A site made of β-strands and loops, with many small polar side chains and only scattered hydrophobic ones, poses a problem of solvation. Water already satisfies its exposed amides, carbonyls and hydroxyls, so a binder has to replace each hydrogen bond it displaces while finding some nonpolar surface to bury. Such a site was presented by a late embryogenesis abundant protein LEA-2 subgroup domain-containing protein from Nymphaea colorata, and the binder was a nanobody. All structures were computed rather than measured, and the effect of each substitution was deduced from how a predictive model rated the interface.

Target sequence: MIVLLIWYAVHPSKPQFSLQDAVIYQMNLSSEHLLTSAMQVTLVSKNPNQRIGIYYDKLGAYASYKGQQITMQSFFPPFYQGHEDVNVLSSWLAGNLVPVSPSFAYDMGTDQPAGGFLLNVKLAGRVRWKVATWTSGHYNLEVKCEAFMAYTKYSASGSPVSLMPGSQCHSSV

Starting nanobody: QVQLQESGGGLVQAGGSLRLSCAVSGITFSYTNLYWYRQAPGKQRELVAIITVTGRTYYADSAKGRFTISRDNTKNTVYLQMDNLKPEDTAVYYCNAFYLNRNYWGQGTQVTVSS

Folding the sequences together gives this model.
Amino acid sequence: MIVLLIWYAVHPSKPQFSLQDAVIYQMNLSSEHLLTSAMQVTLVSKNPNQRIGIYYDKLGAYASYKGQQITMQSFFPPFYQGHEDVNVLSSWLAGNLVPVSPSFAYDMGTDQPAGGFLLNVKLAGRVRWKVATWTSGHYNLEVKCEAFMAYTKYSASGSPVSLMPGSQCHSSV
Amino acid sequence: QVQLQESGGGLVQAGGSLRLSCAVSGITFSYTNLYWYRQAPGKQRELVAIITVTGRTYYADSAKGRFTISRDNTKNTVYLQMDNLKPEDTAVYYCNAFYLNRNYWGQGTQVTVSS
Repeated sequence: MIVLLIWYAVHPSKPQFSLQDAVIYQMNLSSEHLLTSAMQVTLVSKNPNQRIGIYYDKLGAYASYKGQQITMQSFFPPFYQGHEDVNVLSSWLAGNLVPVSPSFAYDMGTDQPAGGFLLNVKLAGRVRWKVATWTSGHYNLEVKCEAFMAYTKYSASGSPVSLMPGSQCHSSV
Repeated sequence: QVQLQESGGGLVQAGGSLRLSCAVSGITFSYTNLYWYRQAPGKQRELVAIITVTGRTYYADSAKGRFTISRDNTKNTVYLQMDNLKPEDTAVYYCNAFYLNRNYWGQGTQVTVSS
């Protein structure tokens, strides 16, 4: 029994993520290159494993633009994702007067002719695999989602930008 | 196997209304973003409406005020109510679902608006 369970657990599959919504409520840049931002992100996560559960002991999210973090990291409460479970993860990401590079406004302005800009939503955390009564040590989880944010003239939500379809997430454990 | 099946297209007089439906199977519908696209002859496919997993809606300028996207998670169906139709709305309308990093497309339904 235990030998067979260990055999099936040798190759756990990493959790799958997708970014399902991202709403920017505030994105204000001061003349002194201080950015204030507020947004809500919604991800969907699937544990593809049929016999391996996932403990998320720590999972934090933040936003970045062209390699620069623009929000503080926000943490989800610890949770367990059972076999083949799908979870919805929502978080508020905010940054208050965050120093950004002097080129930030120029970079955002050069993205305007393309009708939008690329925002990265990143997750970082620690997970453990659970197989029957066994629990693994900790592994680092990293997720990067490329959010294509389109300028819209209006929407029912009132947000001036919206997440374009087809935004991709990549995860590693 | 994921399947998207559009229905409700047809011929309508200008100023009329149609309601498109898209039945979705093979994915967890309540965790899926849903989109309506259209493609007129000789033109590129364009986004018409979005409804997210949280129910937020977004519309292209050409659809604003005339089209309404909605979803019924109990029937695994997304709808596009199209009012005050114009001849320029004539196109094949496609349902699109985005789930777990993948796009899924329906086969499309023809909408024709005569003057």

Residues were numbered sequentially along each chain, not by an antibody scheme. Each round altered the incumbent, the best design so far, and was judged against it.

In round 1, threonine 54 to tyrosine, in CDR2, was computed to be unfavorable. The threonine had hydrogen-bonded to the target's Asp21, whereas the variant could not be placed on the target with confidence. A bulky phenol may have been unable to stand in for the short hydroxyl side chain.

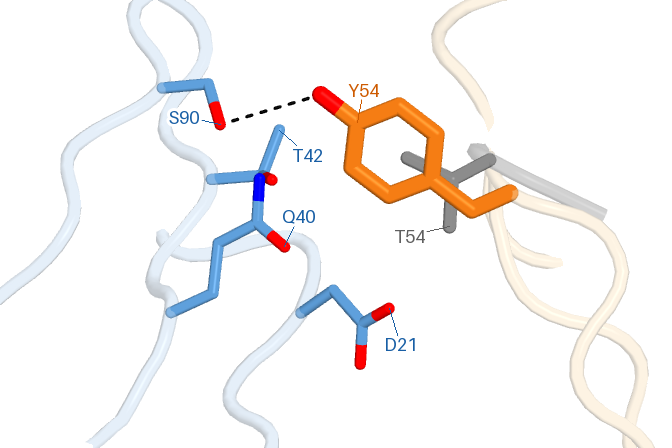
Threonine 54 to tyrosine near target Asp21, Gln40, Thr42 and Ser90, with the old side chain gray, the new one orange and target residues blue. Each close-up shows one of several predicted models, with close polar atoms joined by dashes; only those that persist from model to model count as bonds in the text.

Round 2 changed phenylalanine 98 to tyrosine in CDR3, and predicted binding was essentially unchanged. Phe98 had lain against target Gly166 and Ser167, its backbone hydrogen-bonded to Gln20. Tyrosine instead rested on Ser18 and Gln20 and bonded to the backbone of Ser167, apparently an even trade. The incumbent was retained.

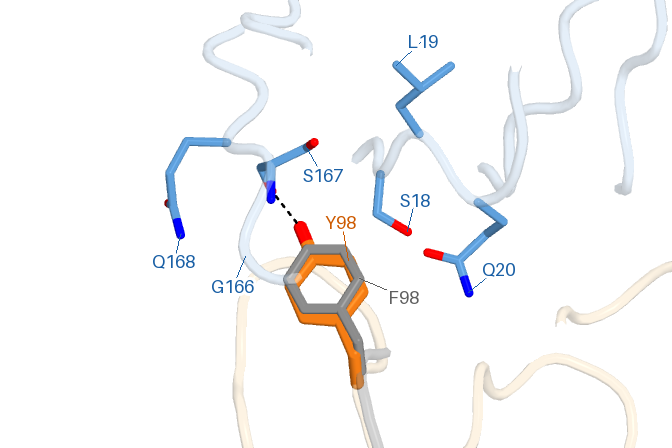
Phenylalanine 98 to tyrosine among target Ser18, Gln20, Gly166 and Ser167.

Round 3 combined tyrosine 31 to asparagine in CDR1 with phenylalanine 98 to aspartate and asparagine 103 to glutamate in CDR3. The variant ranked worse and had no reliable pose. Tyr31 had covered the target's Val44, Val86 and Val88, while Asn103 had only grazed Gly166. Losing two aromatic rings and adding two charges that are costly to desolvate could each have contributed.

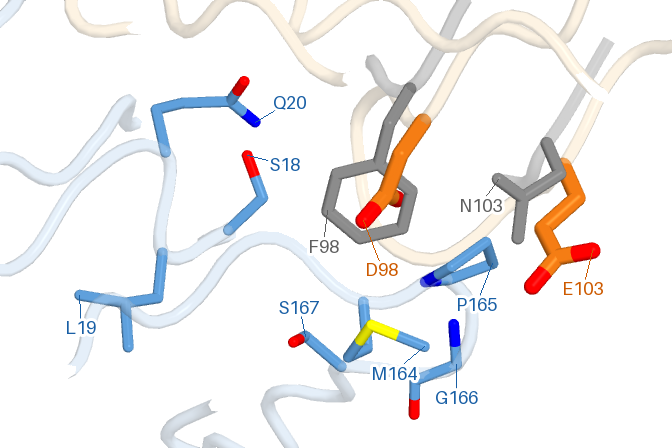
Phenylalanine 98 to aspartate and asparagine 103 to glutamate near target Gln20, Gly166 and Ser167.

Asparagine 101 to phenylalanine, the CDR3 substitution of round 4, was predicted to be harmful. Asn101 had nestled against target Gln168 and Cys169, bonding to the former through its own backbone and to the main chain of the latter through its amide. A phenyl ring cannot replace that amide, which may explain why the binding mode became uncertain.

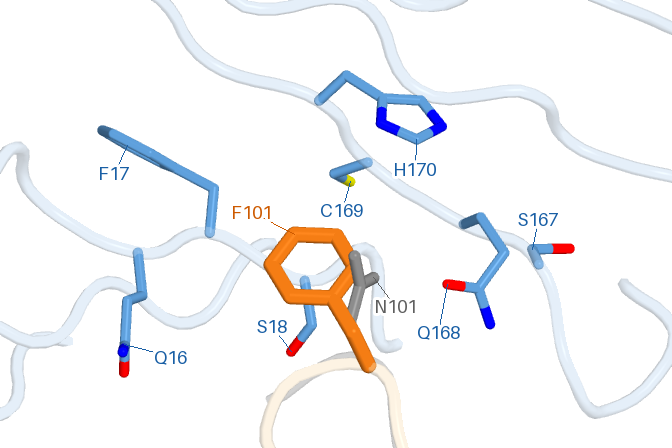
Asparagine 101 to phenylalanine, overlaid on the earlier pose beside target Gln168 and Cys169.

Round 5 brought together threonine 28 to isoleucine and tyrosine 31 to arginine in CDR1, and tyrosine 58 to leucine in CDR2. Predicted binding was improved. Ile28 reached the target's Val86, where threonine had made no stable contact. Arg31 covered the same three valines as tyrosine, exchanging a backbone hydrogen bond to target Gln20 for a side-chain bond to the main chain of Val86. Arginine plausibly suited this patch because its hydrocarbon stem can lie on valines while its tip donates hydrogen bonds. Leu58 touched target Tyr154 and Ser155, where tyrosine had touched Ser155 and Ser162. The credit could not be divided, and all three entered the incumbent.

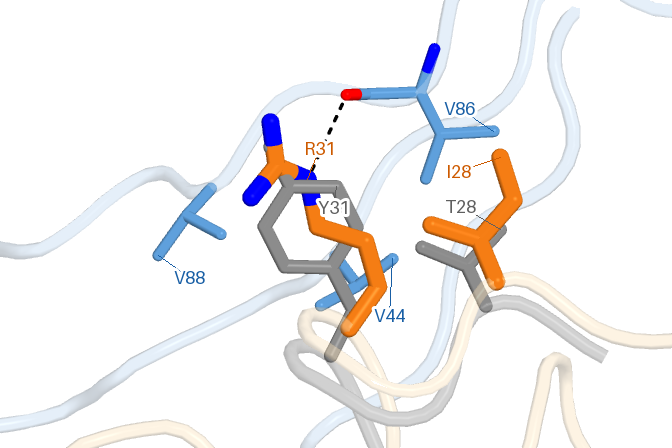
Tyrosine 31 to arginine and threonine 28 to isoleucine beside target Val44, Val86 and Val88.

In round 6, leucine 34 to methionine in CDR1 ranked far worse, and no dependable complex emerged. Leu34 had no persistent contact with the target, so the interface did not explain the loss. This position usually points into a nanobody's core, and methionine may have unsettled the support for the loop.

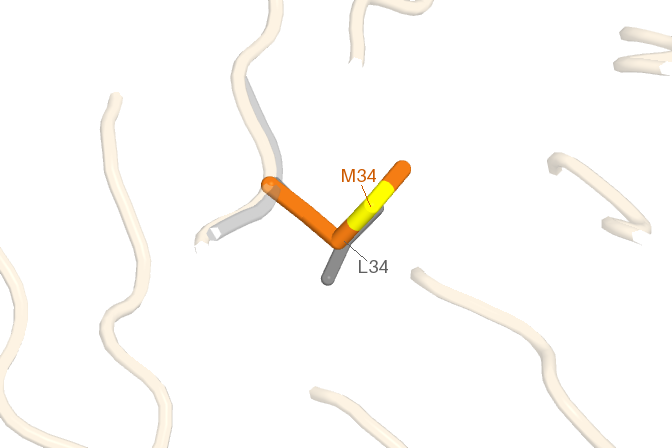
Leucine 34 to methionine, overlaid on the earlier pose with no target residue close enough to be drawn.

Round 7 made one substitution in each CDR: asparagine 33 to threonine, leucine 58 to serine and asparagine 101 to arginine. The set was computed to be highly unfavorable, and its placement was unresolved. In the incumbent, Asn33 had bonded to the target's backbone at Gln20, and Asn101 at Phe17 and Cys169. Main-chain groups cannot move far to meet a partner, so side chains of different reach probably served poorly, although the loss of leucine's packing could also have mattered.

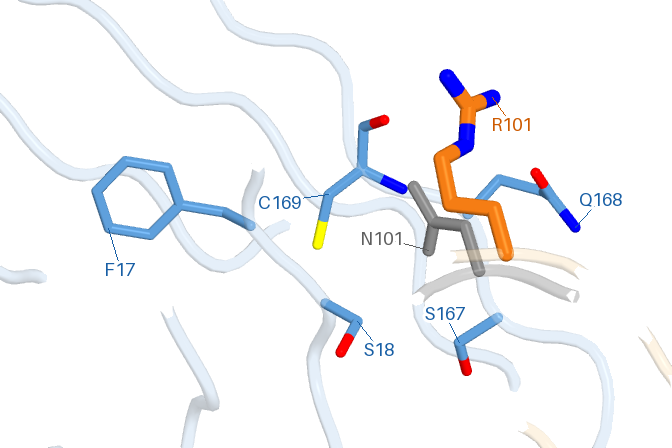
Asparagine 101 to arginine, overlaid on the earlier pose near target Phe17, Ser18 and Cys169.

With asparagine 103 to histidine in round 8, predicted binding was greatly improved. At this CDR3 position asparagine had lacked a lasting partner, but histidine hydrogen-bonded to the backbone of target Gly166. The imidazole presumably had the reach and orientation that the amide lacked. Nearby, the binder's Phe98 gained contact with target Ser18, and Asn101 exchanged its bond to Phe17 for one to Gln168. His103 was carried forward.

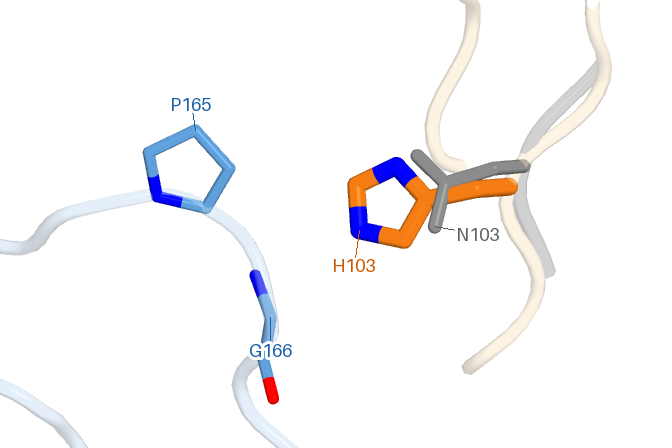
Asparagine 103 to histidine beside target Pro165 and Gly166.

Round 9, threonine 32 to serine in CDR1, ranked better. Both side chains merely brushed the target's Gln20, so direct contact did not account for the gain. Removing a methyl group may have let the loops settle differently, since the binder's Asn101 recovered its bond to the backbone of target Phe17 and its packing on Ser18. The serine variant became the incumbent.

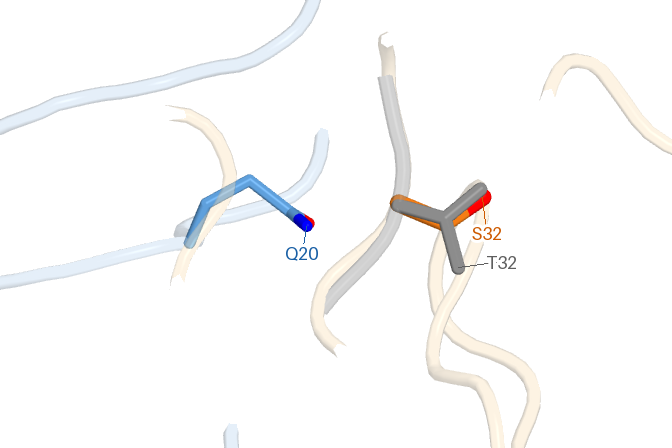
Threonine 32 to serine near target Gln20.

Round 10 joined asparagine 33 to arginine in CDR1 with leucine 100 to isoleucine and asparagine 101 to threonine in CDR3, and predicted binding was sharply reduced. Arg33 kept a hold on target Gln20 and added a salt bridge to Asp21 and bonds to the backbone of Leu163 and Met164. Ile100, like leucine, lay against target Lys46. Thr101, however, lost the hydrogen bonds of asparagine, and the binder's Phe98 and His103 lost theirs to Gln20 and Gly166. The new contacts seemingly did not compensate for a disrupted CDR3 network.

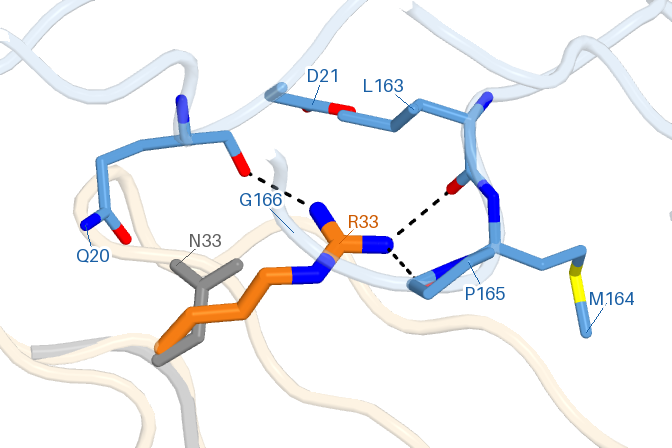
Asparagine 33 to arginine among target Gln20, Asp21, Leu163 and Met164.

In round 11, leucine 58 to isoleucine in CDR2, with phenylalanine 98 to glutamine and tyrosine 99 to tryptophan in CDR3, ranked worse. The nanobody adopted a different pose. Position 58 moved from target Ser162 to Gln20 and Val88, position 98 from Ser18 and Gln20 to Ser90, and the previously peripheral position 99 onto Trp92. Loss of the ring at 98 may have loosened the original arrangement, but it was not tested alone.

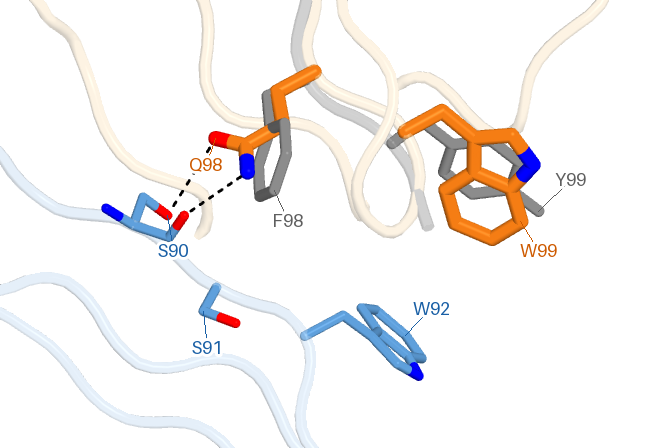
Phenylalanine 98 to glutamine and tyrosine 99 to tryptophan near target Ser90 and Trp92, with the old binder overlaid on the new pose.

Round 12 introduced isoleucine 28 to lysine in CDR1, and isoleucine 50 to phenylalanine and threonine 54 to arginine in CDR2. Together they were predicted to be very harmful. Lys28 still met target Val86, Phe50 remained marginal like the isoleucine before it, and Arg54 lay on Thr42 and Ser90, where threonine had only skimmed Thr42. Meanwhile the binder's Arg56 and Leu58 lost target Ser162, and Ala60 lost Tyr154, suggesting that added bulk had displaced this flank.

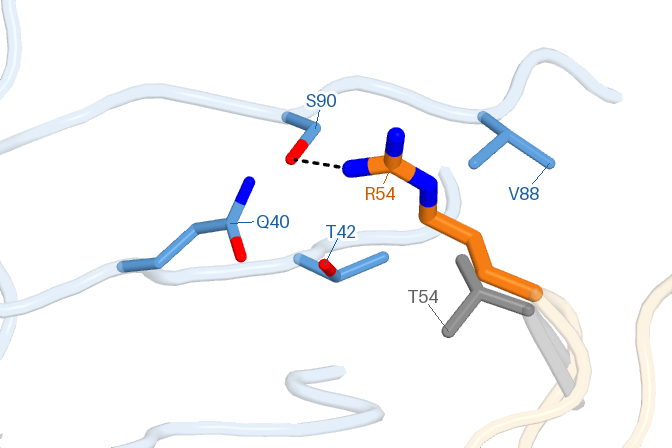
Threonine 54 to arginine near target Thr42 and Ser90.

Tyrosine 59 to methionine in CDR2, tried in round 13, was predicted to be harmless but no help, and was not kept. Tyr59 had formed a main-chain hydrogen bond with the target's Tyr154, which methionine scarcely touched. Neither that bond nor the ring appeared essential.

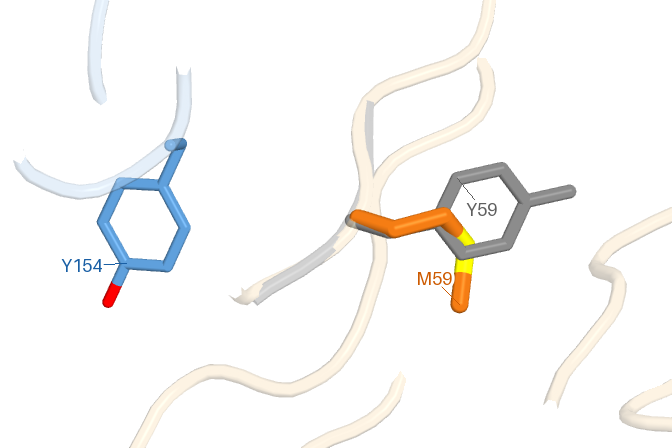
Tyrosine 59 to methionine beside target Tyr154.

Round 14 changed arginine 31 to leucine and serine 32 to valine in CDR1, and histidine 103 to aspartate in CDR3. The result ranked far worse. Leu31 touched target Val44 and bonded through its backbone to Gln20, but gave up Val86 and Val88. Val32 stayed peripheral, and Asp103 lost histidine's contacts with target Pro165 and Gly166. A carboxylate cannot donate a hydrogen bond to a carbonyl, and valine restored the branching removed in round 9, so several causes were plausible.

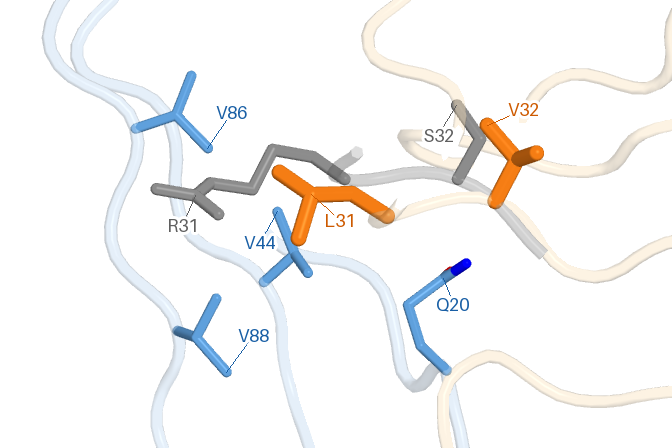
Arginine 31 to leucine and serine 32 to valine near target Gln20, Val44, Val86 and Val88.

In round 15, asparagine 33 to lysine in CDR1 accompanied isoleucine 50 to leucine and leucine 58 to tryptophan in CDR2. The combination was computed to be strongly unfavorable and yielded no trustworthy pose. Asn33 had bonded to both the side chain and backbone of target Gln20, a dual role for which a flexible amine seemed ill suited. Ile50 had been at the fringe of the interface, while tryptophan may have crowded the spot where Leu58 met target Ser162.

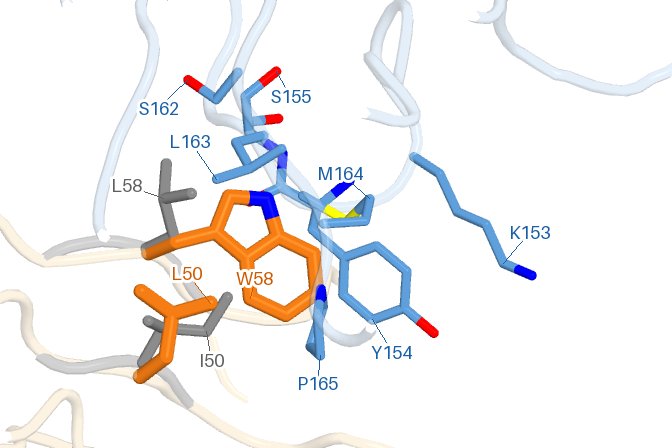
Leucine 58 to tryptophan and isoleucine 50 to leucine, overlaid on the earlier pose near target Tyr154, Ser162 and Pro165.

Round 16 placed an aromatic residue in each CDR, through serine 32 to tyrosine, threonine 54 to tyrosine and asparagine 101 to phenylalanine. Predicted binding was much reduced, and the model could not settle on a complex. Ser32 and Thr54 had made only glancing contacts, but Asn101 had engaged target Phe17, Ser18, Gln168 and Cys169. The result agreed with rounds 1 and 4, in which the latter two substitutions had each been unfavorable alone.

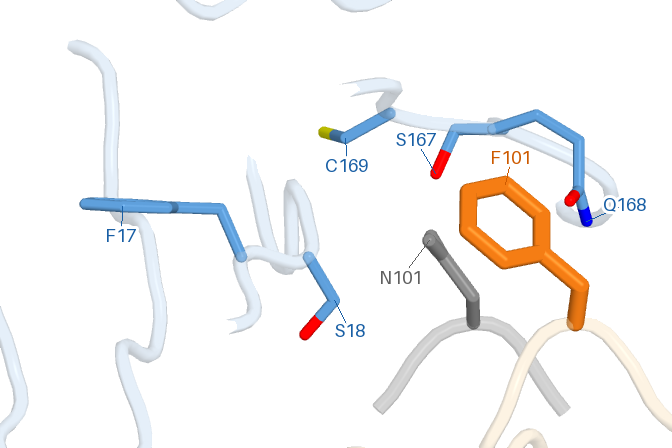
Asparagine 101 to phenylalanine, overlaid on the earlier pose near target Phe17, Ser18, Gln168 and Cys169.

The best design was therefore the incumbent from round 9, carrying Ile28, Arg31, Ser32, Leu58 and His103. It ranked far better than the starting nanobody, and its interface was predicted with confidence.

Final nanobody: QVQLQESGGGLVQAGGSLRLSCAVSGIIFSRSNLYWYRQAPGKQRELVAIITVTGRTLYADSAKGRFTISRDNTKNTVYLQMDNLKPEDTAVYYCNAFYLNRHYWGQGTQVTVSS

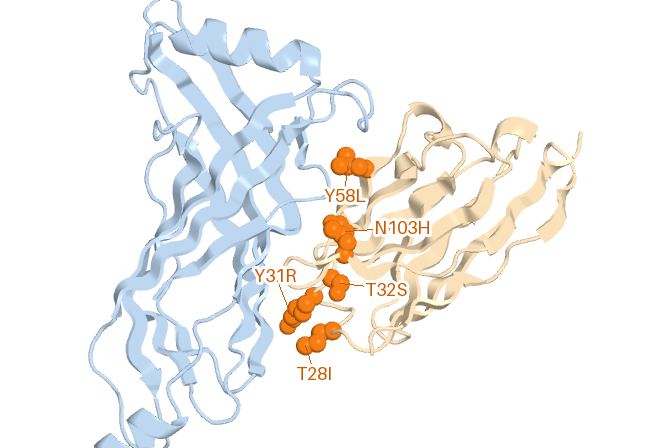
The whole final complex, with the target pale blue, the binder pale orange and the side chains that differ from the start as orange spheres.

For this target, the predictions favored compact polar side chains that reach its exposed backbone: the binder's Asn101 at target Phe17 and Cys169, His103 at Gly166, and Asn33 at Gln20. The evidence was clearest for 101 and 103, since 33 was never changed alone. Around these they favored an aromatic ring at 98 against target Ser18 and Gln20, and a small serine at 32. Ile28 and Arg31 on the target's valine patch and Leu58 near Ser162 were supported as a group, while the unaltered Arg56 supplied a salt bridge to target Asp21. The predictions argued against replacing Asn101, disturbing Leu34 or putting bulk at 54 and, less conclusively, against replacing Asn33 or placing acids at 98 and 103.